# Mutating a nanobody against a DUF2911 domain-containing protein

The target is a DUF2911 domain-containing protein from Rhizobacter sp. OV335.

Target sequence: MVGDVRGKQVQYKLESTRVLAGKFVELHMVDVQVPPRYEARVFIGADKTGKIFAHWLDSFGPEYSVPHGEGSVTSNQIEVRIPYPGGAFRDTFVFLPSSQEWTLTIDAEKAAGEWQHFAAYRLSRP

Starting nanobody, numbered sequentially: EVQLVESGGGLVEAGGSLRLSCVASGLTFSNYAMAWFRQVPGQEREFVSHISWGGSNTYYADSVKGRFTISRDNAKNAMYLQMNELKPDDTAVYYCAAGRNVRDEDFLVDDAGFWGQGTQVTVSS

Folding the sequences together gives this model.
Amino acid sequence: MVGDVRGKQVQYKLESTRVLAGKFVELHMVDVQVPPRYEARVFIGADKTGKIFAHWLDSFGPEYSVPHGEGSVTSNQIEVRIPYPGGAFRDTFVFLPSSQEWTLTIDAEKAAGEWQHFAAYRLSRP
Amino acid sequence: EVQLVESGGGLVEAGGSLRLSCVASGLTFSNYAMAWFRQVPGQEREFVSHISWGGSNTYYADSVKGRFTISRDNAKNAMYLQMNELKPDDTAVYYCAAGRNVRDEDFLVDDAGFWGQGTQVTVSS
Repeated sequence: MVGDVRGKQVQYKLESTRVLAGKFVELHMVDVQVPPRYEARVFIGADKTGKIFAHWLDSFGPEYSVPHGEGSVTSNQIEVRIPYPGGAFRDTFVFLPSSQEWTLTIDAEKAAGEWQHFAAYRLSRP
Repeated sequence: EVQLVESGGGLVEAGGSLRLSCVASGLTFSNYAMAWFRQVPGQEREFVSHISWGGSNTYYADSVKGRFTISRDNAKNAMYLQMNELKPDDTAVYYCAAGRNVRDEDFLVDDAGFWGQGTQVTVSS
């Protein structure tokens, strides 16, 4: 998992696991530096209607773990909106059939319907 | 109308202390991340410190870490900057900013939606 956060280059070890009786997929991201400067555990699940729920827990602390994200799936894309106080974030996972890889982009809301780049990653499976 | 009003600036000798205040009105204060920036004439605004909407996360520029402490009191719609061990290099106009919550040690100018008018801090040698 390689990409940028606000233009700063980052690299994480990524593991994907089905957890909690298969109700969620857990994404575990650990910065490759020693000691790591960032760690996240992201839990993504769907309800019976296909609505997506995402819980993002990371080393910035528990305050940022709420509220959770909600979103939907289309074709090769999962889009999740996290409505933080003071401005939402949008996480977009896109599957690229040609390379069999995922991308993740994170955008910060500037105004209604206006988004600014926050982070972008390429997610490669071992 | 959103207003952010800084106070507590002044003249102080090197090694001294000052406490800045920023009082907000016209917004739901507890929804916003708050930040301090400073500016010397002819230079861009420099990030000093930021604090998350609930106050659980605080971050500092390396140049002030260990000397400055950011805090907030959401009941009073106020944010504070305690400045200890002041140096001549700390001389600047200090600005209060309110903006979006970010999972980053840095708070960028683009993260701010609202700015105060500034308060002068002058540190004499």

All structures and binding changes here are computational predictions, not laboratory measurements.

## Design 1: S52I and N101D

S52I with N101D is predicted to be very harmful. In the starting nanobody, Ser52 in CDR2 hydrogen-bonds to target Glu63, and Asn101 in CDR3 to the backbone of target Pro85. Isoleucine has no hydroxyl, and aspartate cannot donate a hydrogen bond as asparagine does. Either loss could matter, but the variant has no reliable pose to inspect.

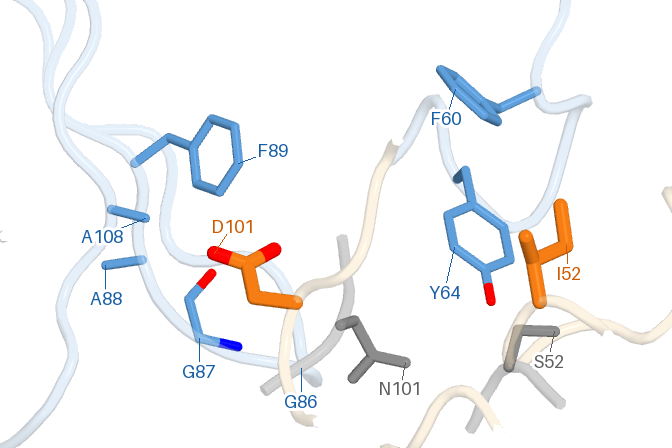
N101D and S52I near target Phe60, Tyr64 and Gly86, with old side chains gray, new ones orange and target residues blue. These views use one predicted model apiece and draw its polar contacts as dashes; the discussion ignores those that don't recur across predictions.

## Design 2: S56R and R100E

Pairing S56R with R100E is also predicted to do serious harm. Binder Ser56 lies against target Glu63, while binder Arg100 touches target Ala108 and hydrogen-bonds to Gln116 and the Glu109 backbone. Glutamate might relieve repulsion from nearby target Arg6, but it gives up arginine's reach and donor groups. The complex cannot be modelled with confidence.

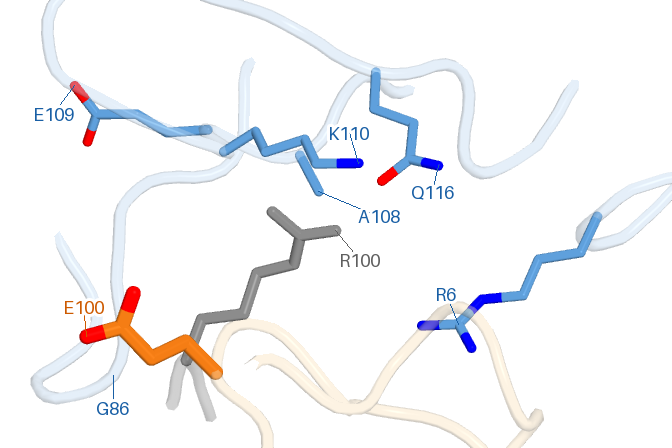
R100E near target Arg6, Glu109 and Gln116.

## Design 3: S56G and R100I

For S56G and R100I, the prediction is again strongly harmful. Glycine removes the side chain resting on target Glu63, and isoleucine cannot reproduce binder Arg100's side-chain hydrogen bonds. No dependable pose emerges, and the two effects cannot be separated.

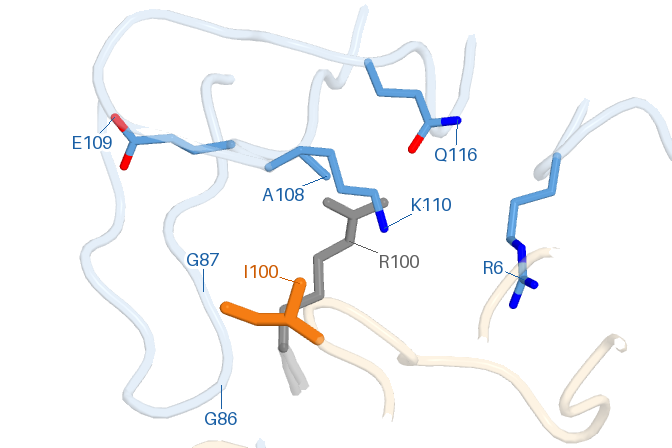
R100I beside target Ala108, Glu109 and Gln116.

## Design 4: D104M and D110L

D104M plus D110L is predicted to be highly harmful. In CDR3, Asp104 forms salt bridges with target Arg6 and Lys8, and Asp110 hydrogen-bonds to target Gln116. Offering hydrophobic side chains to these polar partners may be why the binder's placement becomes uncertain.

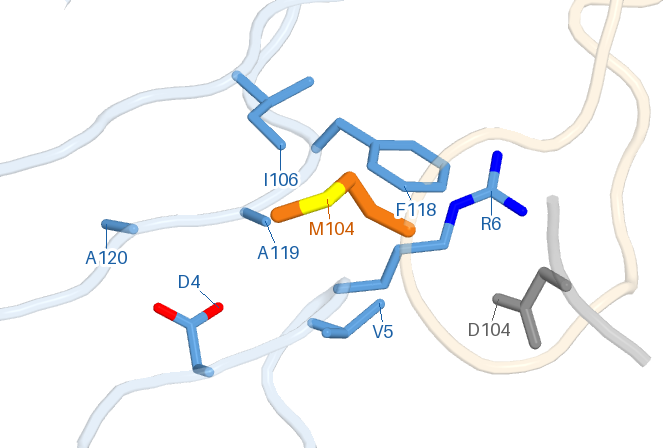
D104M, laid onto the earlier pose, near target Arg6 and Phe118.

## Design 5: N57T, Y59I and R103S

Together, N57T, Y59I and R103S are predicted to be very harmful. Binder Asn57 contacts target Glu63 and Tyr64, and binder Tyr59 leans on Phe60. Binder Arg103 reaches among target Trp56, Phe60, Tyr64 and Tyr84 to pair with Asp58. Serine is too short and uncharged for that job, a plausible but unisolated cause of the unresolved pose. The starting nanobody remains the working design.

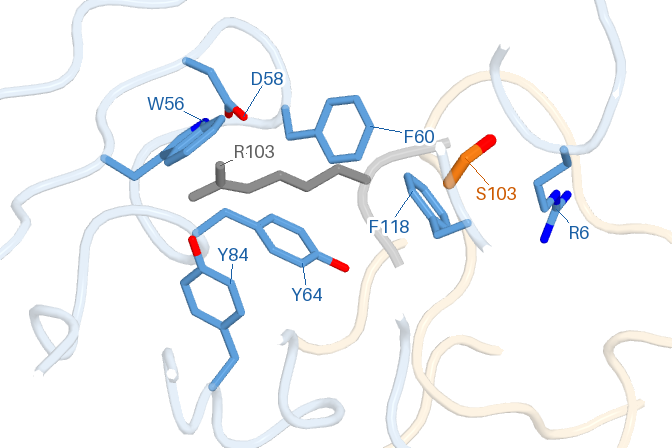
R103S among target Trp56, Asp58, Phe60, Tyr64 and Tyr84.

## Design 6: N31S, N101G and L108Y

The combination of N31S, N101G and L108Y is predicted to be helpful. In CDR1, Asn31 rested on target Pro85 and made a backbone hydrogen bond with Gly86; Ser31 instead bonds to the Pro85 backbone. Binder Gly101 trades asparagine's bond to Pro85 for a backbone-to-backbone bond with Gly86, perhaps because glycine lets the loops fit closely. Binder Tyr108 lies against target Arg6, as leucine did.

Binder Trp53 gains contact with target Tyr84 and Gly86, while Tyr59 loses its contact with Phe60. Binder Arg100 moves away from target Ala108 and the like-charged Arg6. The credit cannot be divided, and all three mutations enter the working design.

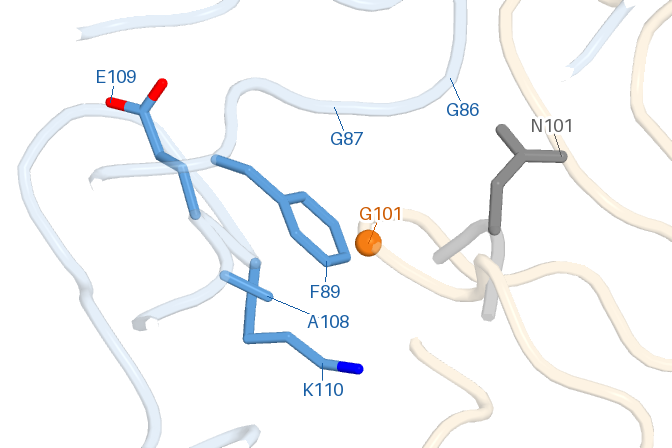
N101G near target Gly86, Gly87 and Phe89, with the old binder laid onto the new pose.

## Design 7: S52L and R103K

Adding S52L and R103K is predicted to be helpful. Binder Leu52 gives up serine's hydrogen bond to target Glu63 but nestles against Phe60 as well as Tyr64, aromatic partners suited to a hydrophobic side chain. Binder Lys103 keeps arginine's salt bridge to target Asp58, its hydrogen bonds to Tyr84 and the Tyr64 backbone, and its packing against Tyr64, Tyr84 and Phe89. It also touches Phe60.

The CDR2 backbone at positions 54 to 56 now bonds to target Tyr64 rather than Glu63. A better fit around the aromatic cluster may explain the gain, and both mutations carry forward.

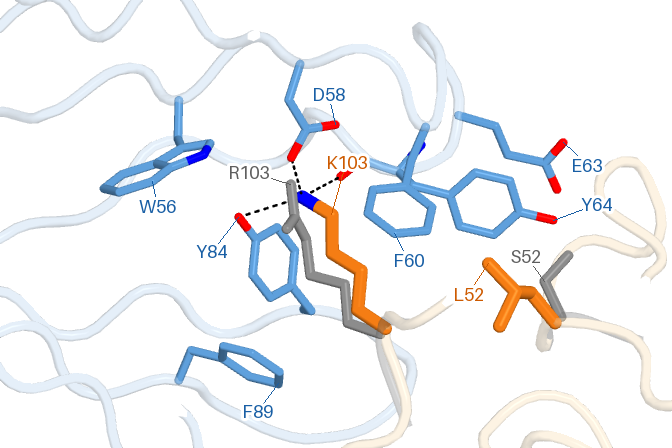
R103K and S52L with target Asp58, Phe60, Tyr64 and Tyr84.

## Design 8: S31Y, R100A and D111W

Severe harm is predicted for S31Y, R100A and D111W. In the working design, Ser31 and Arg100 hydrogen-bond to the backbone of target Pro85, and Asp111 forms salt bridges with target Arg6 and Lys110. Alanine and tryptophan remove the charges, while tyrosine adds bulk. With no trustworthy pose, the main cause is unclear.

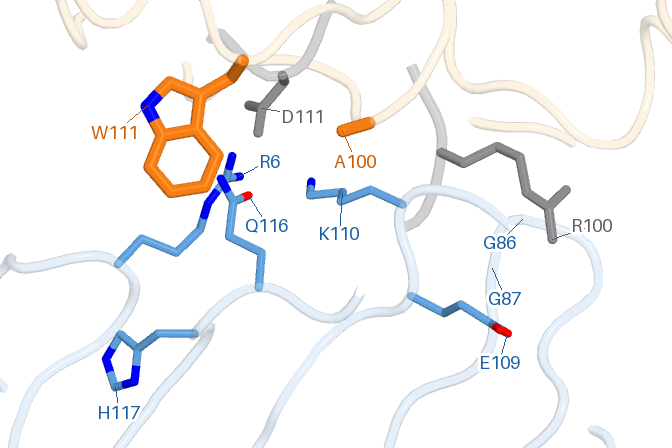
R100A and D111W, laid onto the earlier pose, near target Arg6, Gly86 and Lys110.

## Design 9: Y59K and D104T

Y59K with D104T is predicted to be strongly harmful. Binder Tyr59 only grazed target Phe60, and Lys59 finds no lasting partner. Binder Thr104 still touches target Phe118 but loses aspartate's salt bridge to Arg6. Binder Asp110 picks up Arg6, while Asp106 loses its backbone bond to it and Ser31 its bond to target Pro85. The new salt bridge seemingly cannot make up for these losses.

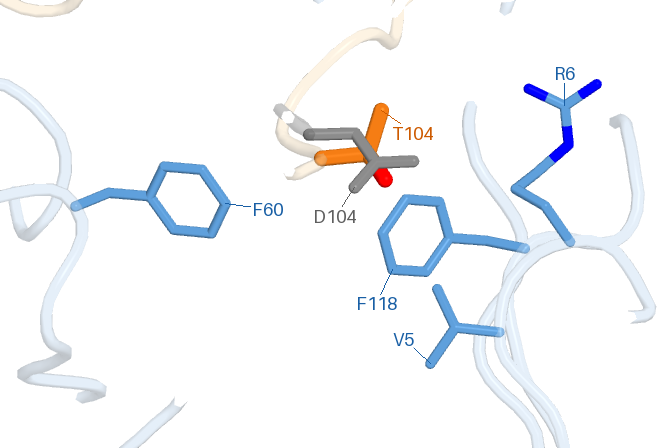
D104T beside target Arg6 and Phe118.

## Design 10: D104E and D111E

D104E and D111E are predicted to be very harmful. Both binder aspartates pair with target Arg6, and Asp111 also with Lys110. Glutamate keeps the charge but adds a methylene, so the loss of a well-defined pose suggests that length matters for at least one of them.

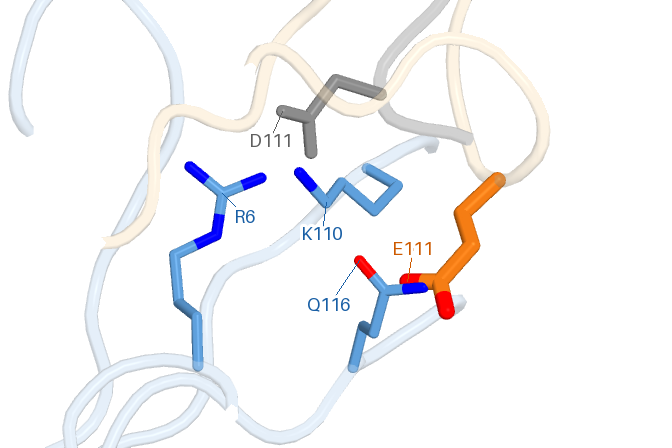
D111E, laid onto the earlier pose, with target Arg6, Lys110 and Gln116.

## Design 11: S31V and S56Y

S31V with S56Y is predicted to be harmless, leaving binding about the same. Binder Val31 swaps a hydrogen bond for packing against target Pro85. Binder Tyr56 similarly lies against target Glu63 and Tyr64, keeping its backbone bond to Tyr64. Binder Trp53 gains a backbone bond to Tyr64 as Gly54 and Gly55 lose theirs. These exchanges appear to balance, and neither mutation is kept.

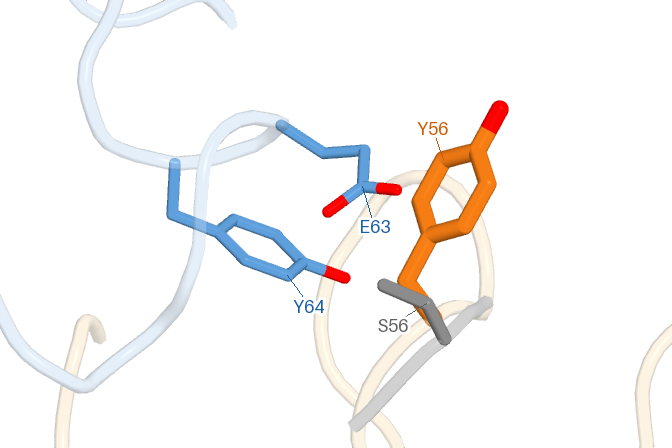
S56Y beside target Glu63 and Tyr64.

## Design 12: L52M, R100E and D104E

The prediction for L52M, R100E and D104E is markedly harmful. In the binder, methionine changes the shape facing target Phe60 and Tyr64, Glu100 cannot donate arginine's hydrogen bond to the Pro85 backbone, and Glu104 lengthens the acid paired with Arg6. The pose is too uncertain to tell which matters most.

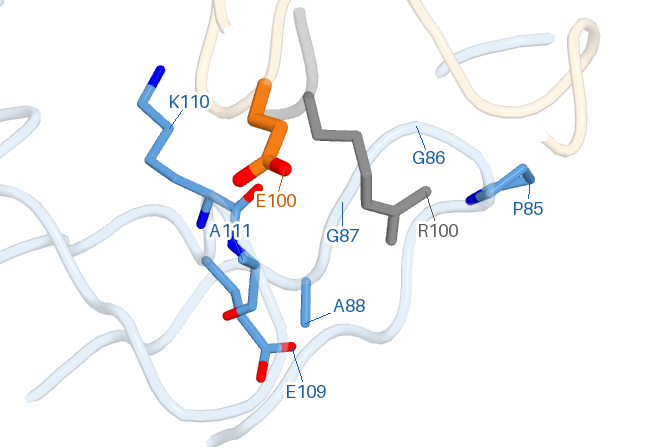
R100E, laid onto the earlier pose, near target Pro85, Glu109 and Lys110.

## Design 13: S31L, L52V and K103R

S31L, L52V and K103R together are predicted to be highly harmful, with no reliable pose. Binder Leu31 lacks serine's hydroxyl for bonding to target Pro85, and Val52 has less reach toward Phe60 and Tyr64. Arginine served at binder position 103 in earlier designs, so any penalty from it probably depends on its neighbors.

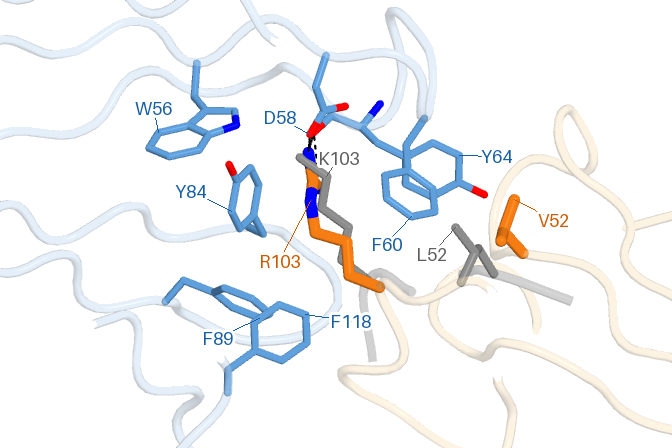
K103R and L52V near target Asp58, Phe60 and Tyr64.

## Design 14: G54E, K103R and D111S

Combining G54E, K103R and D111S is predicted to be very harmful. Glutamate may strain the CDR2 turn where Gly54 bonds to target Tyr64. Arginine enlarges the group facing target Asp58, and serine forfeits the salt bridges to Arg6 and Lys110. The uncertain structure singles out none of these.

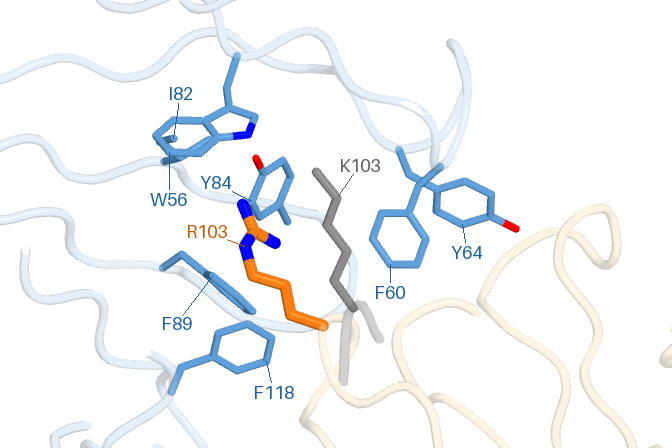
K103R, laid onto the earlier pose, among target Phe60, Tyr64, Tyr84 and Phe89.

## Design 15: R100N and G101N

R100N plus G101N is predicted to do substantial harm. Binder Asn100 bonds to target Lys110 but loses arginine's link to Pro85. Binder Asn101 keeps the backbone bond to target Gly86, loses the one to Lys110, and adds contacts with Gly87, Ala88, Phe89, Ala108 and Glu109. Meanwhile, binder Lys103 loses target Phe89, and Tyr108 its hydrogen bond to Lys8. The added side chain may displace CDR3, so new contacts need not mean a better fit.

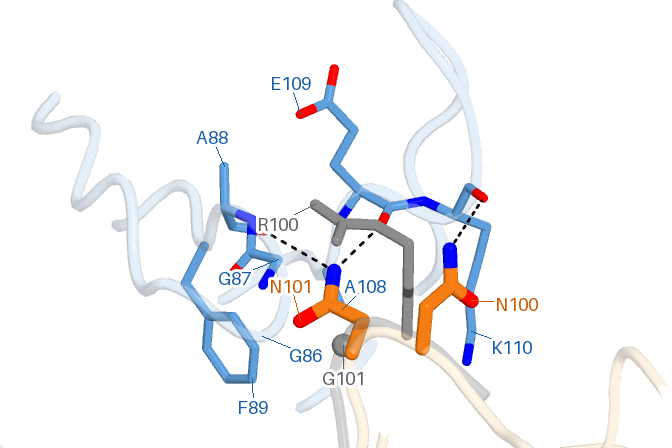
G101N and R100N near target Gly86, Phe89 and Lys110.

## Design 16: S31Q and W53T

S31Q with W53T is predicted to be strongly harmful. Binder Gln31 touches target Pro85 without serine's hydrogen bond. Binder Trp53 covered target Tyr64, Tyr84, Pro85 and Gly86, whereas threonine only brushes Tyr64 and Gly86. The neighboring CDR2 backbone bonds to Tyr64 also vanish, suggesting that the large ring helps seat the loop.

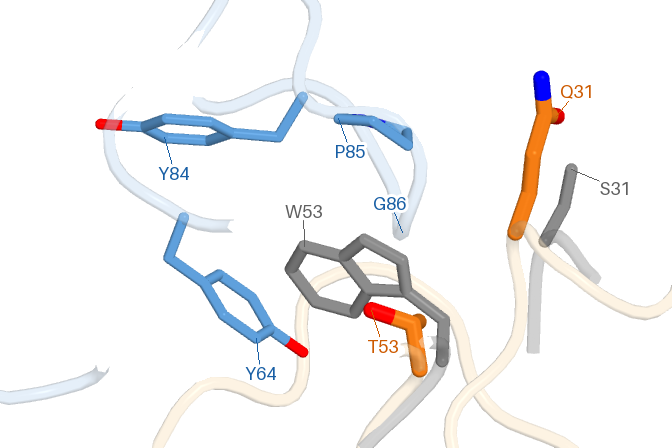
W53T and S31Q near target Tyr64, Tyr84, Pro85 and Gly86.

## The final design

Design 7 is the best overall, carrying N31S, S52L, N101G, R103K and L108Y. Its interface is confidently modelled, and its predicted binding is far better than the starting nanobody's.

Final sequence: EVQLVESGGGLVEAGGSLRLSCVASGLTFSSYAMAWFRQVPGQEREFVSHILWGGSNTYYADSVKGRFTISRDNAKNAMYLQMNELKPDDTAVYYCAAGRGVKDEDFYVDDAGFWGQGTQVTVSS

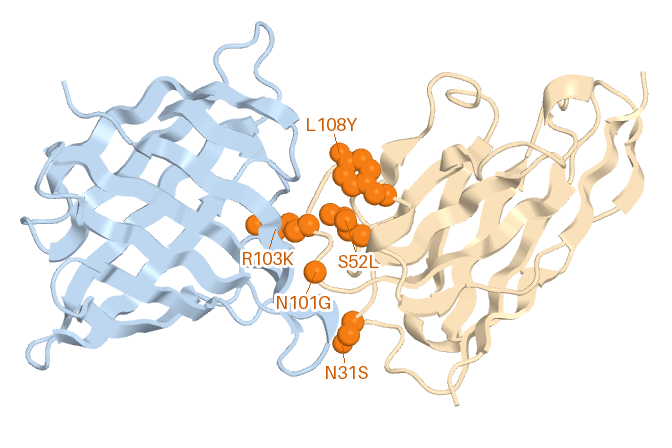
The final complex, with the target pale blue, the binder pale orange and side chains that differ from the start as orange spheres.

## What this target wants

Around the target's Phe60, Tyr64 and Tyr84, the predictions favor leucine at binder position 52, a large aromatic at 53, and a long positive side chain at 103 reaching Asp58, with lysine preferred alongside Leu52. Along the target's Pro85 and Gly86 loop, they favor Arg100 as a hydrogen-bond donor and Gly101 for close backbone contact. The basic patch of target Arg6, Lys8 and Lys110 suits aspartates at binder positions 104, 106 and 111, with Tyr108 alongside.

Binder positions 31 and 56 allow some latitude, accepting valine and tyrosine together. The predictions argue against shrinking Trp53, replacing Arg100, removing the charge at 103, or neutralizing or lengthening Asp104 and Asp111, although each of these changes was tested only alongside others.